The binder covers a mixed surface on its target, bacterial signal peptidase II. Exposed strands run through the middle, with acidic side chains beside hydrophobic ones. A short helix presents a phenylalanine on one flank, and a loop offers a histidine and another phenylalanine on the other. The binder is a 70-residue minibinder that meets this surface with two helices and an acidic N-terminal loop.

Target sequence: MSAFPTPELDKILKEKDIQGEQQRQTLLAKTQQWLHENAVKYGINRAYIFGSVTRPYKFHPGSDVDIAVENINPELHFEAISILSYYLGREVDIILLKNCHFAHRIREEGILWTTDN

Starting binder sequence: DDDDPDMEPFQRLFMRIRRILRRQFRRLFRRALRSGPNAEKEAKKVSRAFMETKRKLGKIVKKLVALANQ

The two are predicted to dock like this:
């Protein structure tokens, strides 16, 4: 198949990959900063960022930013989702780990955030 | 909506249903914020209902996973 060159298409696809990866890194960093500044207000003291936002070159325009938490104030849970989604310009989910059948994978593979202080 | 090929079918179902629920509850939350002097109280009720609905979904999916693994 490589005997049939498509240089214009190849360039467009590479540029989209680079743009998606730059967005991923930006959103990951902004998510970590938001947790640092706001998590305690929402009753979050231990969280994991997971899903495609944590995987190089796997984040695309339709991807959510996914966070799992050990605890969260249930009265403020939806507000946290709404405010973070607005801050990131992206759909956000915040999952409570005790209600999650794949929590073990998240705890093993996710990017940990904690107050730890 | 994650294109991860390693996502198992029940995880994919769980995440998709949660996205649908979140979108419906966003509508309810916006209405609660416009409900006048009790807006904060009504918004907190919506948030608690959202949490309870997601708790029930999690329990259902755990039962389905357990049955599938028998």

All structures and binding outcomes here are computed, not measured. Each round makes one change to the reference, meaning the best design so far, and is judged against it.

## Round 1: D4E

D4E, in the binder's N-terminal loop, is computed to be strongly unfavorable. The aspartate forms a salt bridge with target R55, whereas glutamate only grazes target G51, S52 and R55. Binder R23 also loses its salt bridge to target E91. Since the charge is unchanged, the extra methylene probably spoils the geometry of the pairing.

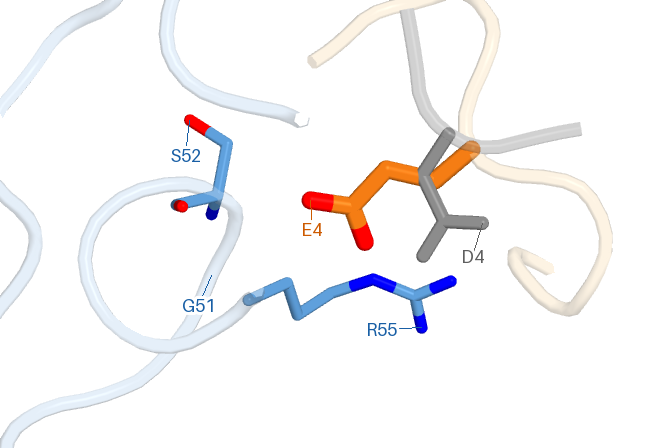
D4E beside target G51, S52 and R55, with the old side chain in gray, the new one in orange and target residues in blue. Only one of the repeated predictions is pictured each time, with dashes for its possible hydrogen bonds; the description keeps to bonds found in a majority of the models.

## Round 2: F10Q

With F10Q in the binder's first helix, the modelled interface deteriorates sharply. Phenylalanine rests against target H101, but glutamine hardly reaches it, and the hydrogen bond from binder E8 to that histidine disappears. The aromatic ring may help hold this end of the interface together.

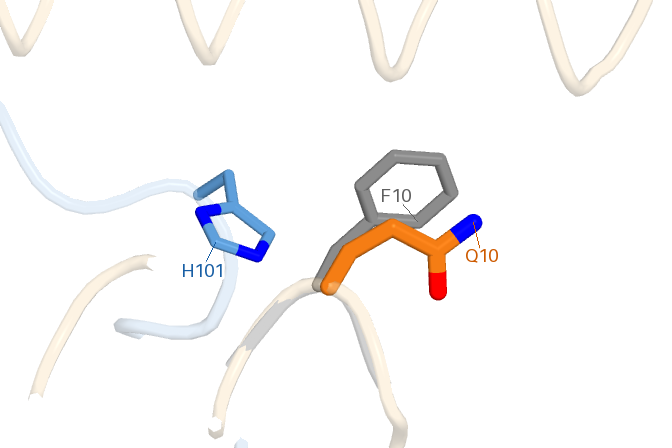
F10Q next to target H101.

## Round 3: F25W

F25W, further along the first helix, leaves predicted binding about the same and is not kept. Phenylalanine lies against target F78, while tryptophan finds no stable partner. That particular contact appears dispensable, at least when the side chain remains aromatic.

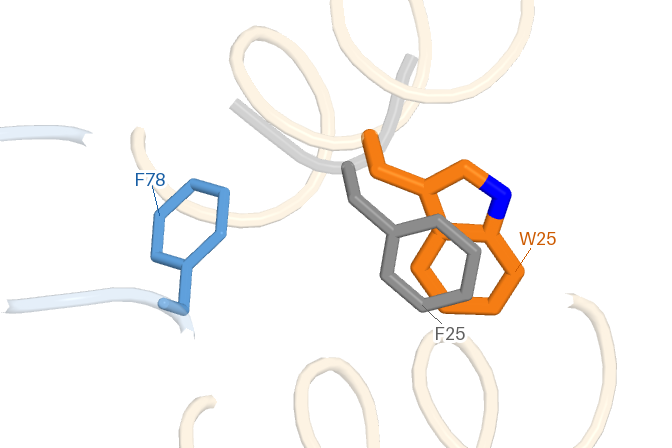
F25W with target F78.

## Round 4: R26E

The first-helix charge reversal R26E gives a far poorer predicted binder. Arginine leans on target F78 and forms a salt bridge with target E91. The variant cannot be placed reliably on the target, so its contacts are unknown, but repulsion between the new glutamate and E91 is a plausible cause.

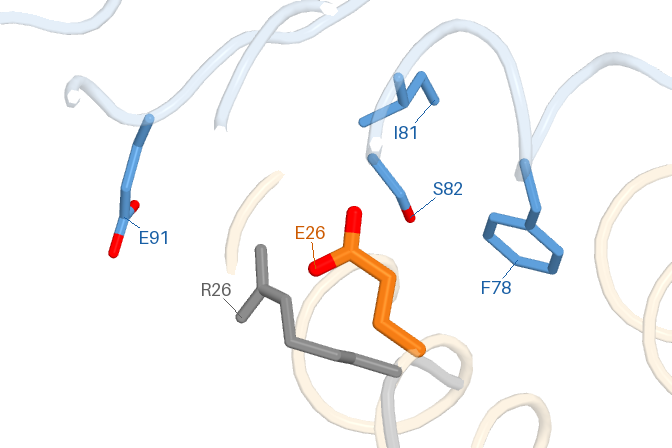
R26E among target F78, I81, S82 and E91.

## Round 5: R26Y

At the same position, R26Y comes out level in the prediction, so arginine stays. Tyrosine gives up the salt bridge to target E91 but packs against target F78 and S82. A positive charge thus seems optional here, perhaps because a neutral ring can compensate through packing.

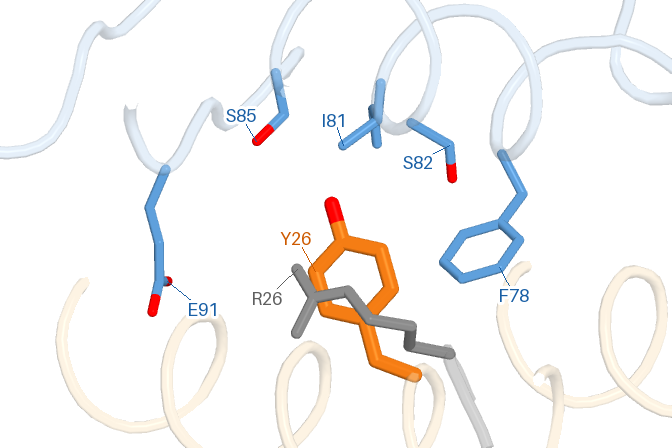
R26Y with target F78, S82, E91 and their neighbors.

## Round 6: M51T

M51T, in the binder's second helix, is predicted to improve binding and enters the reference. Methionine packs against target P74 and H77. Threonine keeps the proline contact and forms a hydrogen bond to H77, while binder F50 gains packing against the same histidine. The gain may come from a better local fit involving both binder residues.

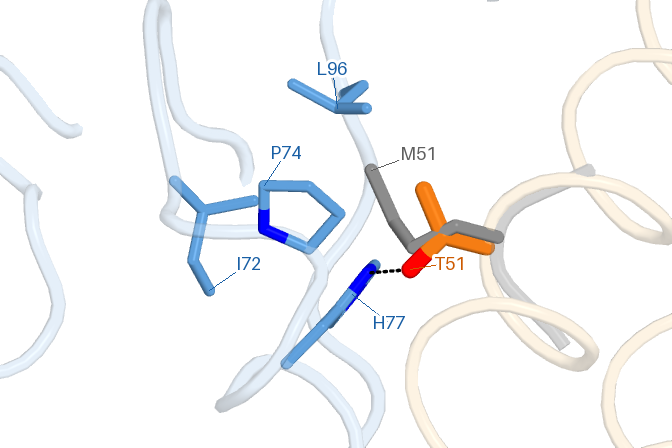
M51T near target I72, P74, H77 and L96.

## Round 7: Q24I

Q24I is computed to be neutral and is not carried forward. Neither glutamine nor isoleucine makes a lasting target contact from this first-helix position, which probably explains why exchanging a polar side chain for a hydrophobic one matters so little.

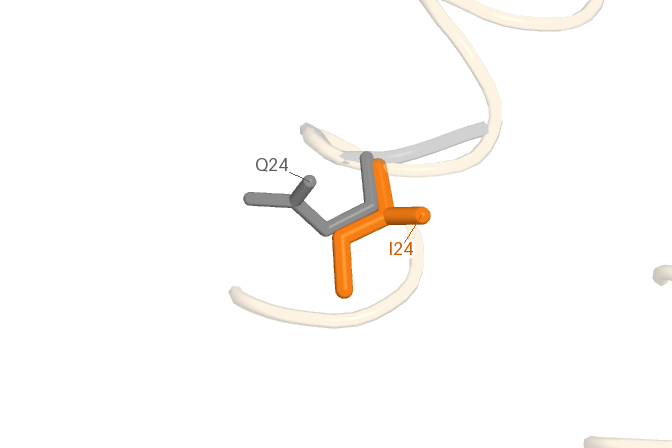
Q24I, with no target residue near enough to be drawn.

## Round 8: R26E with T51

R26E, now made in the reference carrying T51, comes out far behind in the prediction. Arginine again engages target F78 and E91, and again the glutamate variant has no dependable docked arrangement. The repeat supports the inference that an acid is poorly suited to a position facing E91.

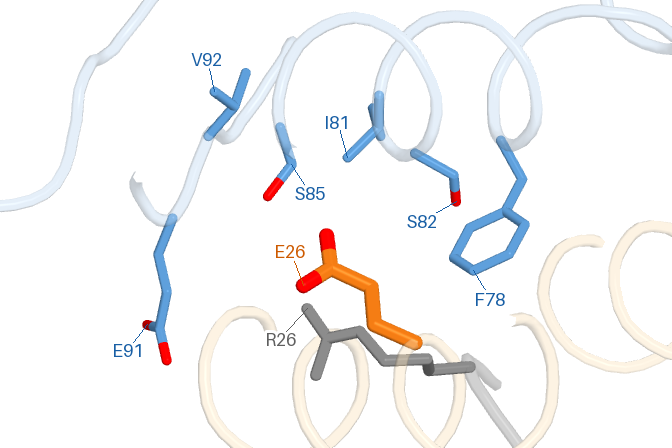
R26E surrounded by target F78, I81, S82, S85, E91 and V92.

## Round 9: D1S

D1S, at the binder's N-terminus, makes no appreciable difference to predicted binding and is set aside. In the current reference, aspartate hydrogen-bonds to target S52 but lies near the like charge of target D66. Serine instead rests against target D64. Losing a hydrogen bond and relieving a repulsion may roughly cancel.

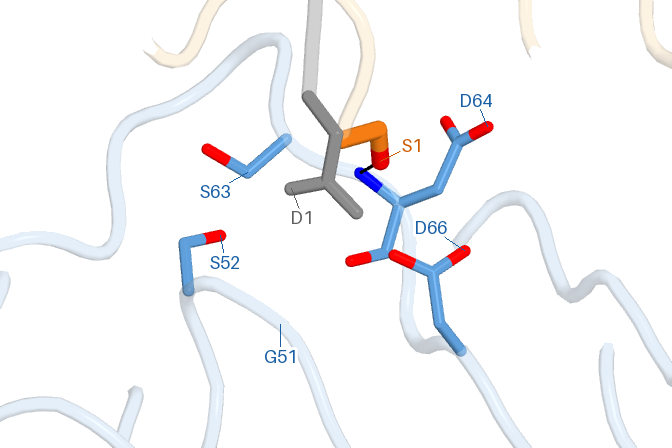
D1S alongside target G51, S52, S63, D64 and D66.

## Round 10: Q11V

Q11V, early in the first helix, is predicted to impair binding. Both side chains contact target F102, so the visible losses lie elsewhere: binder E8 no longer hydrogen-bonds to target H101, and binder F14 and M15 come away from target I95. Valine branches close to the backbone and may alter how this stretch of helix sits.

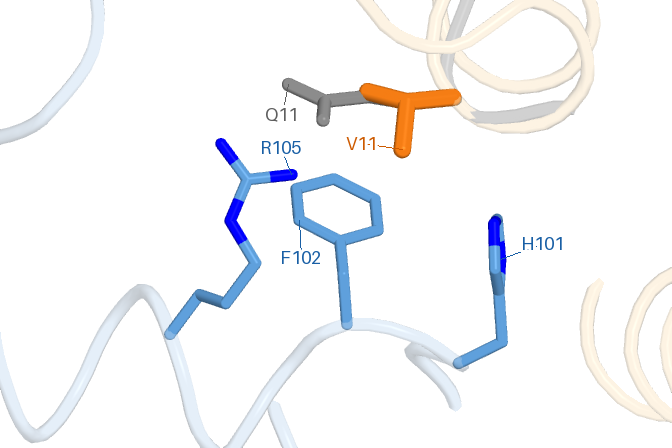
Q11V facing target H101, F102 and R105.

## Round 11: R22W

R22W, in the middle of the first helix, is computed to be highly unfavorable. Arginine forms salt bridges with target D64, E91 and D93, hydrogen-bonds to the backbone of V92, and packs against F78, I81, V92 and D93. With tryptophan, no trustworthy placement emerges. The rigid, bulky ring may simply not fit where a flexible arginine does.

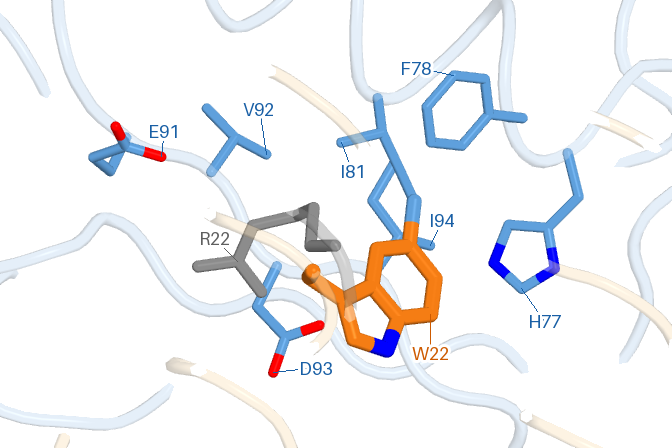
R22W amid target F78, I81, E91, V92, D93 and nearby residues.

## Round 12: D3N

The modelled interface holds steady with D3N, and the reference is unchanged. This binder loop aspartate now only brushes target H60 and S63, and asparagine has no persistent contact. Its charge seems to contribute little.

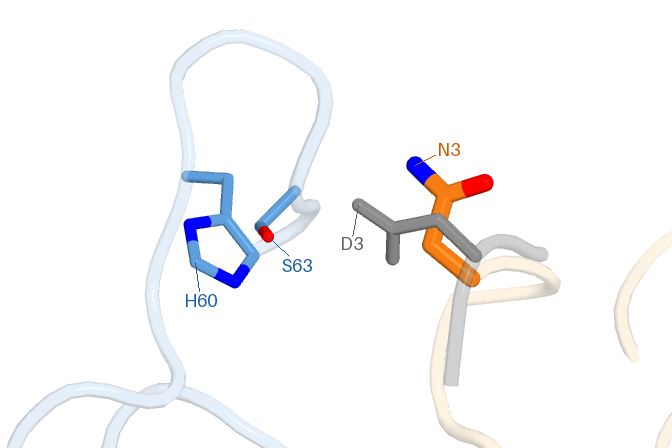
D3N near target H60 and S63.

## Round 13: R55E

R55E, in the binder's second helix, comes out ahead in the prediction and joins T51 in the reference. Arginine merely lies against target N99, whereas glutamate hydrogen-bonds to it and packs against target L96. An acid may also suit the nearby target K98, although no salt bridge is seen.

The effects spread further. Binder Q11 gains a backbone hydrogen bond to target H101, and binder K59 meets target N99. Meanwhile, binder D4 loses its salt bridge to the target's own R55, and binder F14 and M15 leave target I95. A net gain can therefore include local losses.

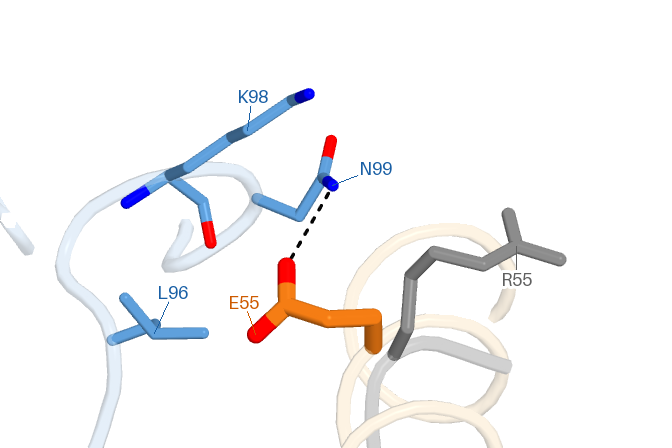
Binder R55E with target L96, K98 and N99.

## Round 14: T51Y

T51Y yields an equivalent predicted binder, so threonine is retained. Tyrosine trades the hydrogen bond to target H77 for broader packing across target I72, P74, H77 and L96, while binder R48 loses its packing against target E75. This second-helix site apparently accepts either a small polar group or a large ring.

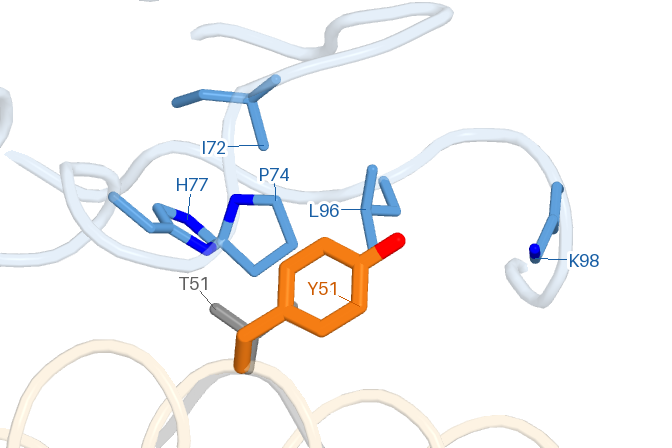
T51Y against target I72, P74, H77 and L96.

## Round 15: F25K

The modelled interface deteriorates with F25K. Like phenylalanine, lysine contacts target F78, but binder F10, R22 and F29 lose packing against target H101, F78 and E79, respectively. New contacts from binder M15, R19 and R23 evidently do not compensate. Since tryptophan is tolerated without touching F78, the cost may lie in the added charge or lost aromatic bulk.

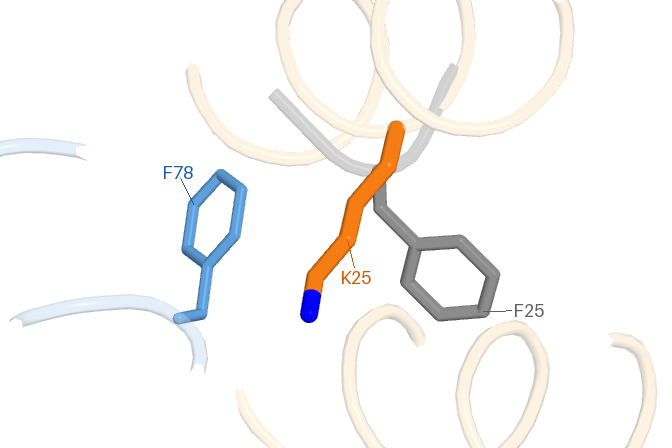
F25K beside target F78.

## Round 16: R22V

R22V comes out about even in the prediction and is not adopted. Valine still packs against target F78 and D93, but lacks arginine's salt bridges and backbone hydrogen bond. Binder M15 gains contact with target F50 and F102, and binder R18 packs against D93, though R18 and binder E55 each lose a hydrogen bond. Redistributed packing may offset the missing charge, so even a richly connected residue can be replaceable.

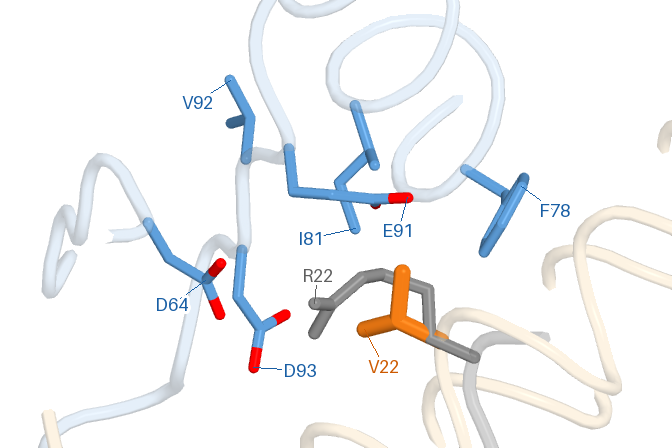
R22V with target D64, F78, I81, E91, V92 and D93.

## Round 17: R22P

R22P is predicted to impair binding severely. Where arginine ties together target D64, E91 and D93, the proline variant cannot be docked with confidence. Lost charge is an unlikely explanation, given the valine result. Proline lacks the backbone amide hydrogen that a helix relies on, and probably distorts the first helix.

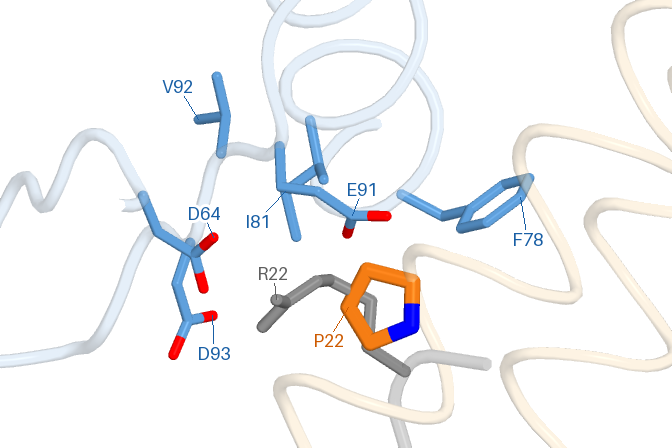
R22P among target D64, F78, I81, E91, V92 and D93.

## Round 18: K54T

K54T, in the second helix, gives a better predicted binder, which becomes the reference. Lysine forms a salt bridge with target D93, while threonine only skims target N99. Binder D4 regains its salt bridge to target R55, and binder F14 and M15 return to target I95, although binder F10 and R22 lose packing against target H101 and F78. Threonine's own contact does not explain the gain, but removing lysine may let the first helix settle differently.

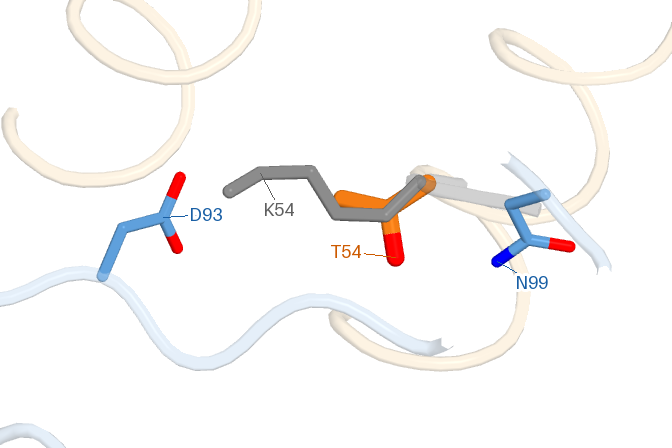
K54T with target D93 and N99.

## Round 19: R18V

R18V, in the first helix, is computed to be roughly neutral, and arginine remains. Its salt bridge to target D93, hydrogen bond to the I94 backbone and packing against I95 give way to glancing contacts with D93 and I95. Binder R19 picks up a salt bridge to D93 and binder M15 packs there, suggesting that neighbors can cover the loss.

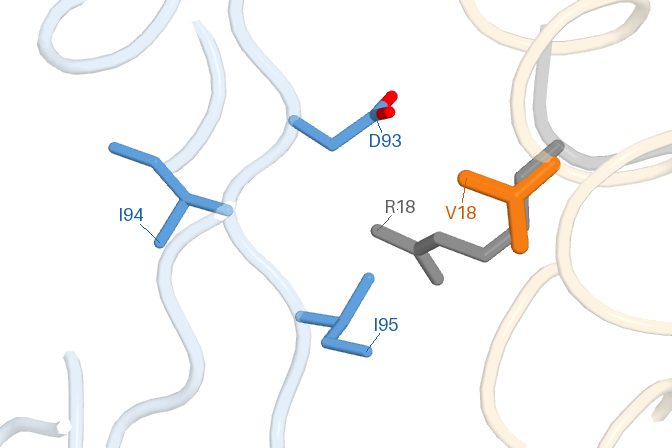
R18V over target D93, I94 and I95.

## The resulting design

The best design in the series carries M51T, K54T and R55E. It is a far better predicted binder than the start, and its interface is modelled with confidence.

Final binder sequence: DDDDPDMEPFQRLFMRIRRILRRQFRRLFRRALRSGPNAEKEAKKVSRAFTETTEKLGKIVKKLVALANQ

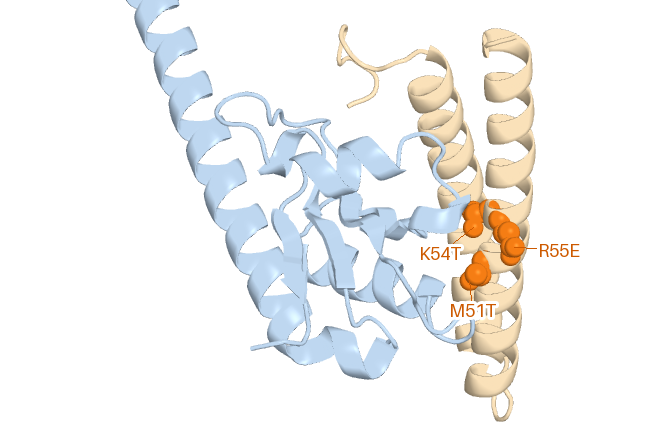
The whole final complex, with the target in pale blue, the binder in pale orange and the side chains that differ from the start as orange spheres.

On the first helix, the predictions favor a basic and hydrophobic face. Binder R18, R19, R22 and R26 meet the acidic patch of target D64, E91 and D93, while binder F14 and M15 cover target I95. Individual arginines can give way, to valine at 18 or 22 or tyrosine at 26, but glutamate at 26 and tryptophan or proline at 22 are strongly disfavored. Binder position 25, beside target F78, fares better with an aromatic ring than with lysine.

Near target H101 and F102, the predictions prefer binder F10 to glutamine and binder Q11 to valine. In the binder's N-terminal loop, position 4 calls for aspartate over the longer glutamate, whereas positions 1 and 3 each tolerate a neutral polar replacement.

On the second helix, binder S47, R48 and F50 hold the target segment from P74 to I81, and binder K62 and V65 meet target H101, though none of these is varied here. Between those groups, the predictions favor threonine or tyrosine at binder position 51, a small neutral threonine over lysine at 54, and glutamate over arginine at 55. Positive charge appears best placed on the first helix, facing the target's acids, and is best avoided at 54 and 55.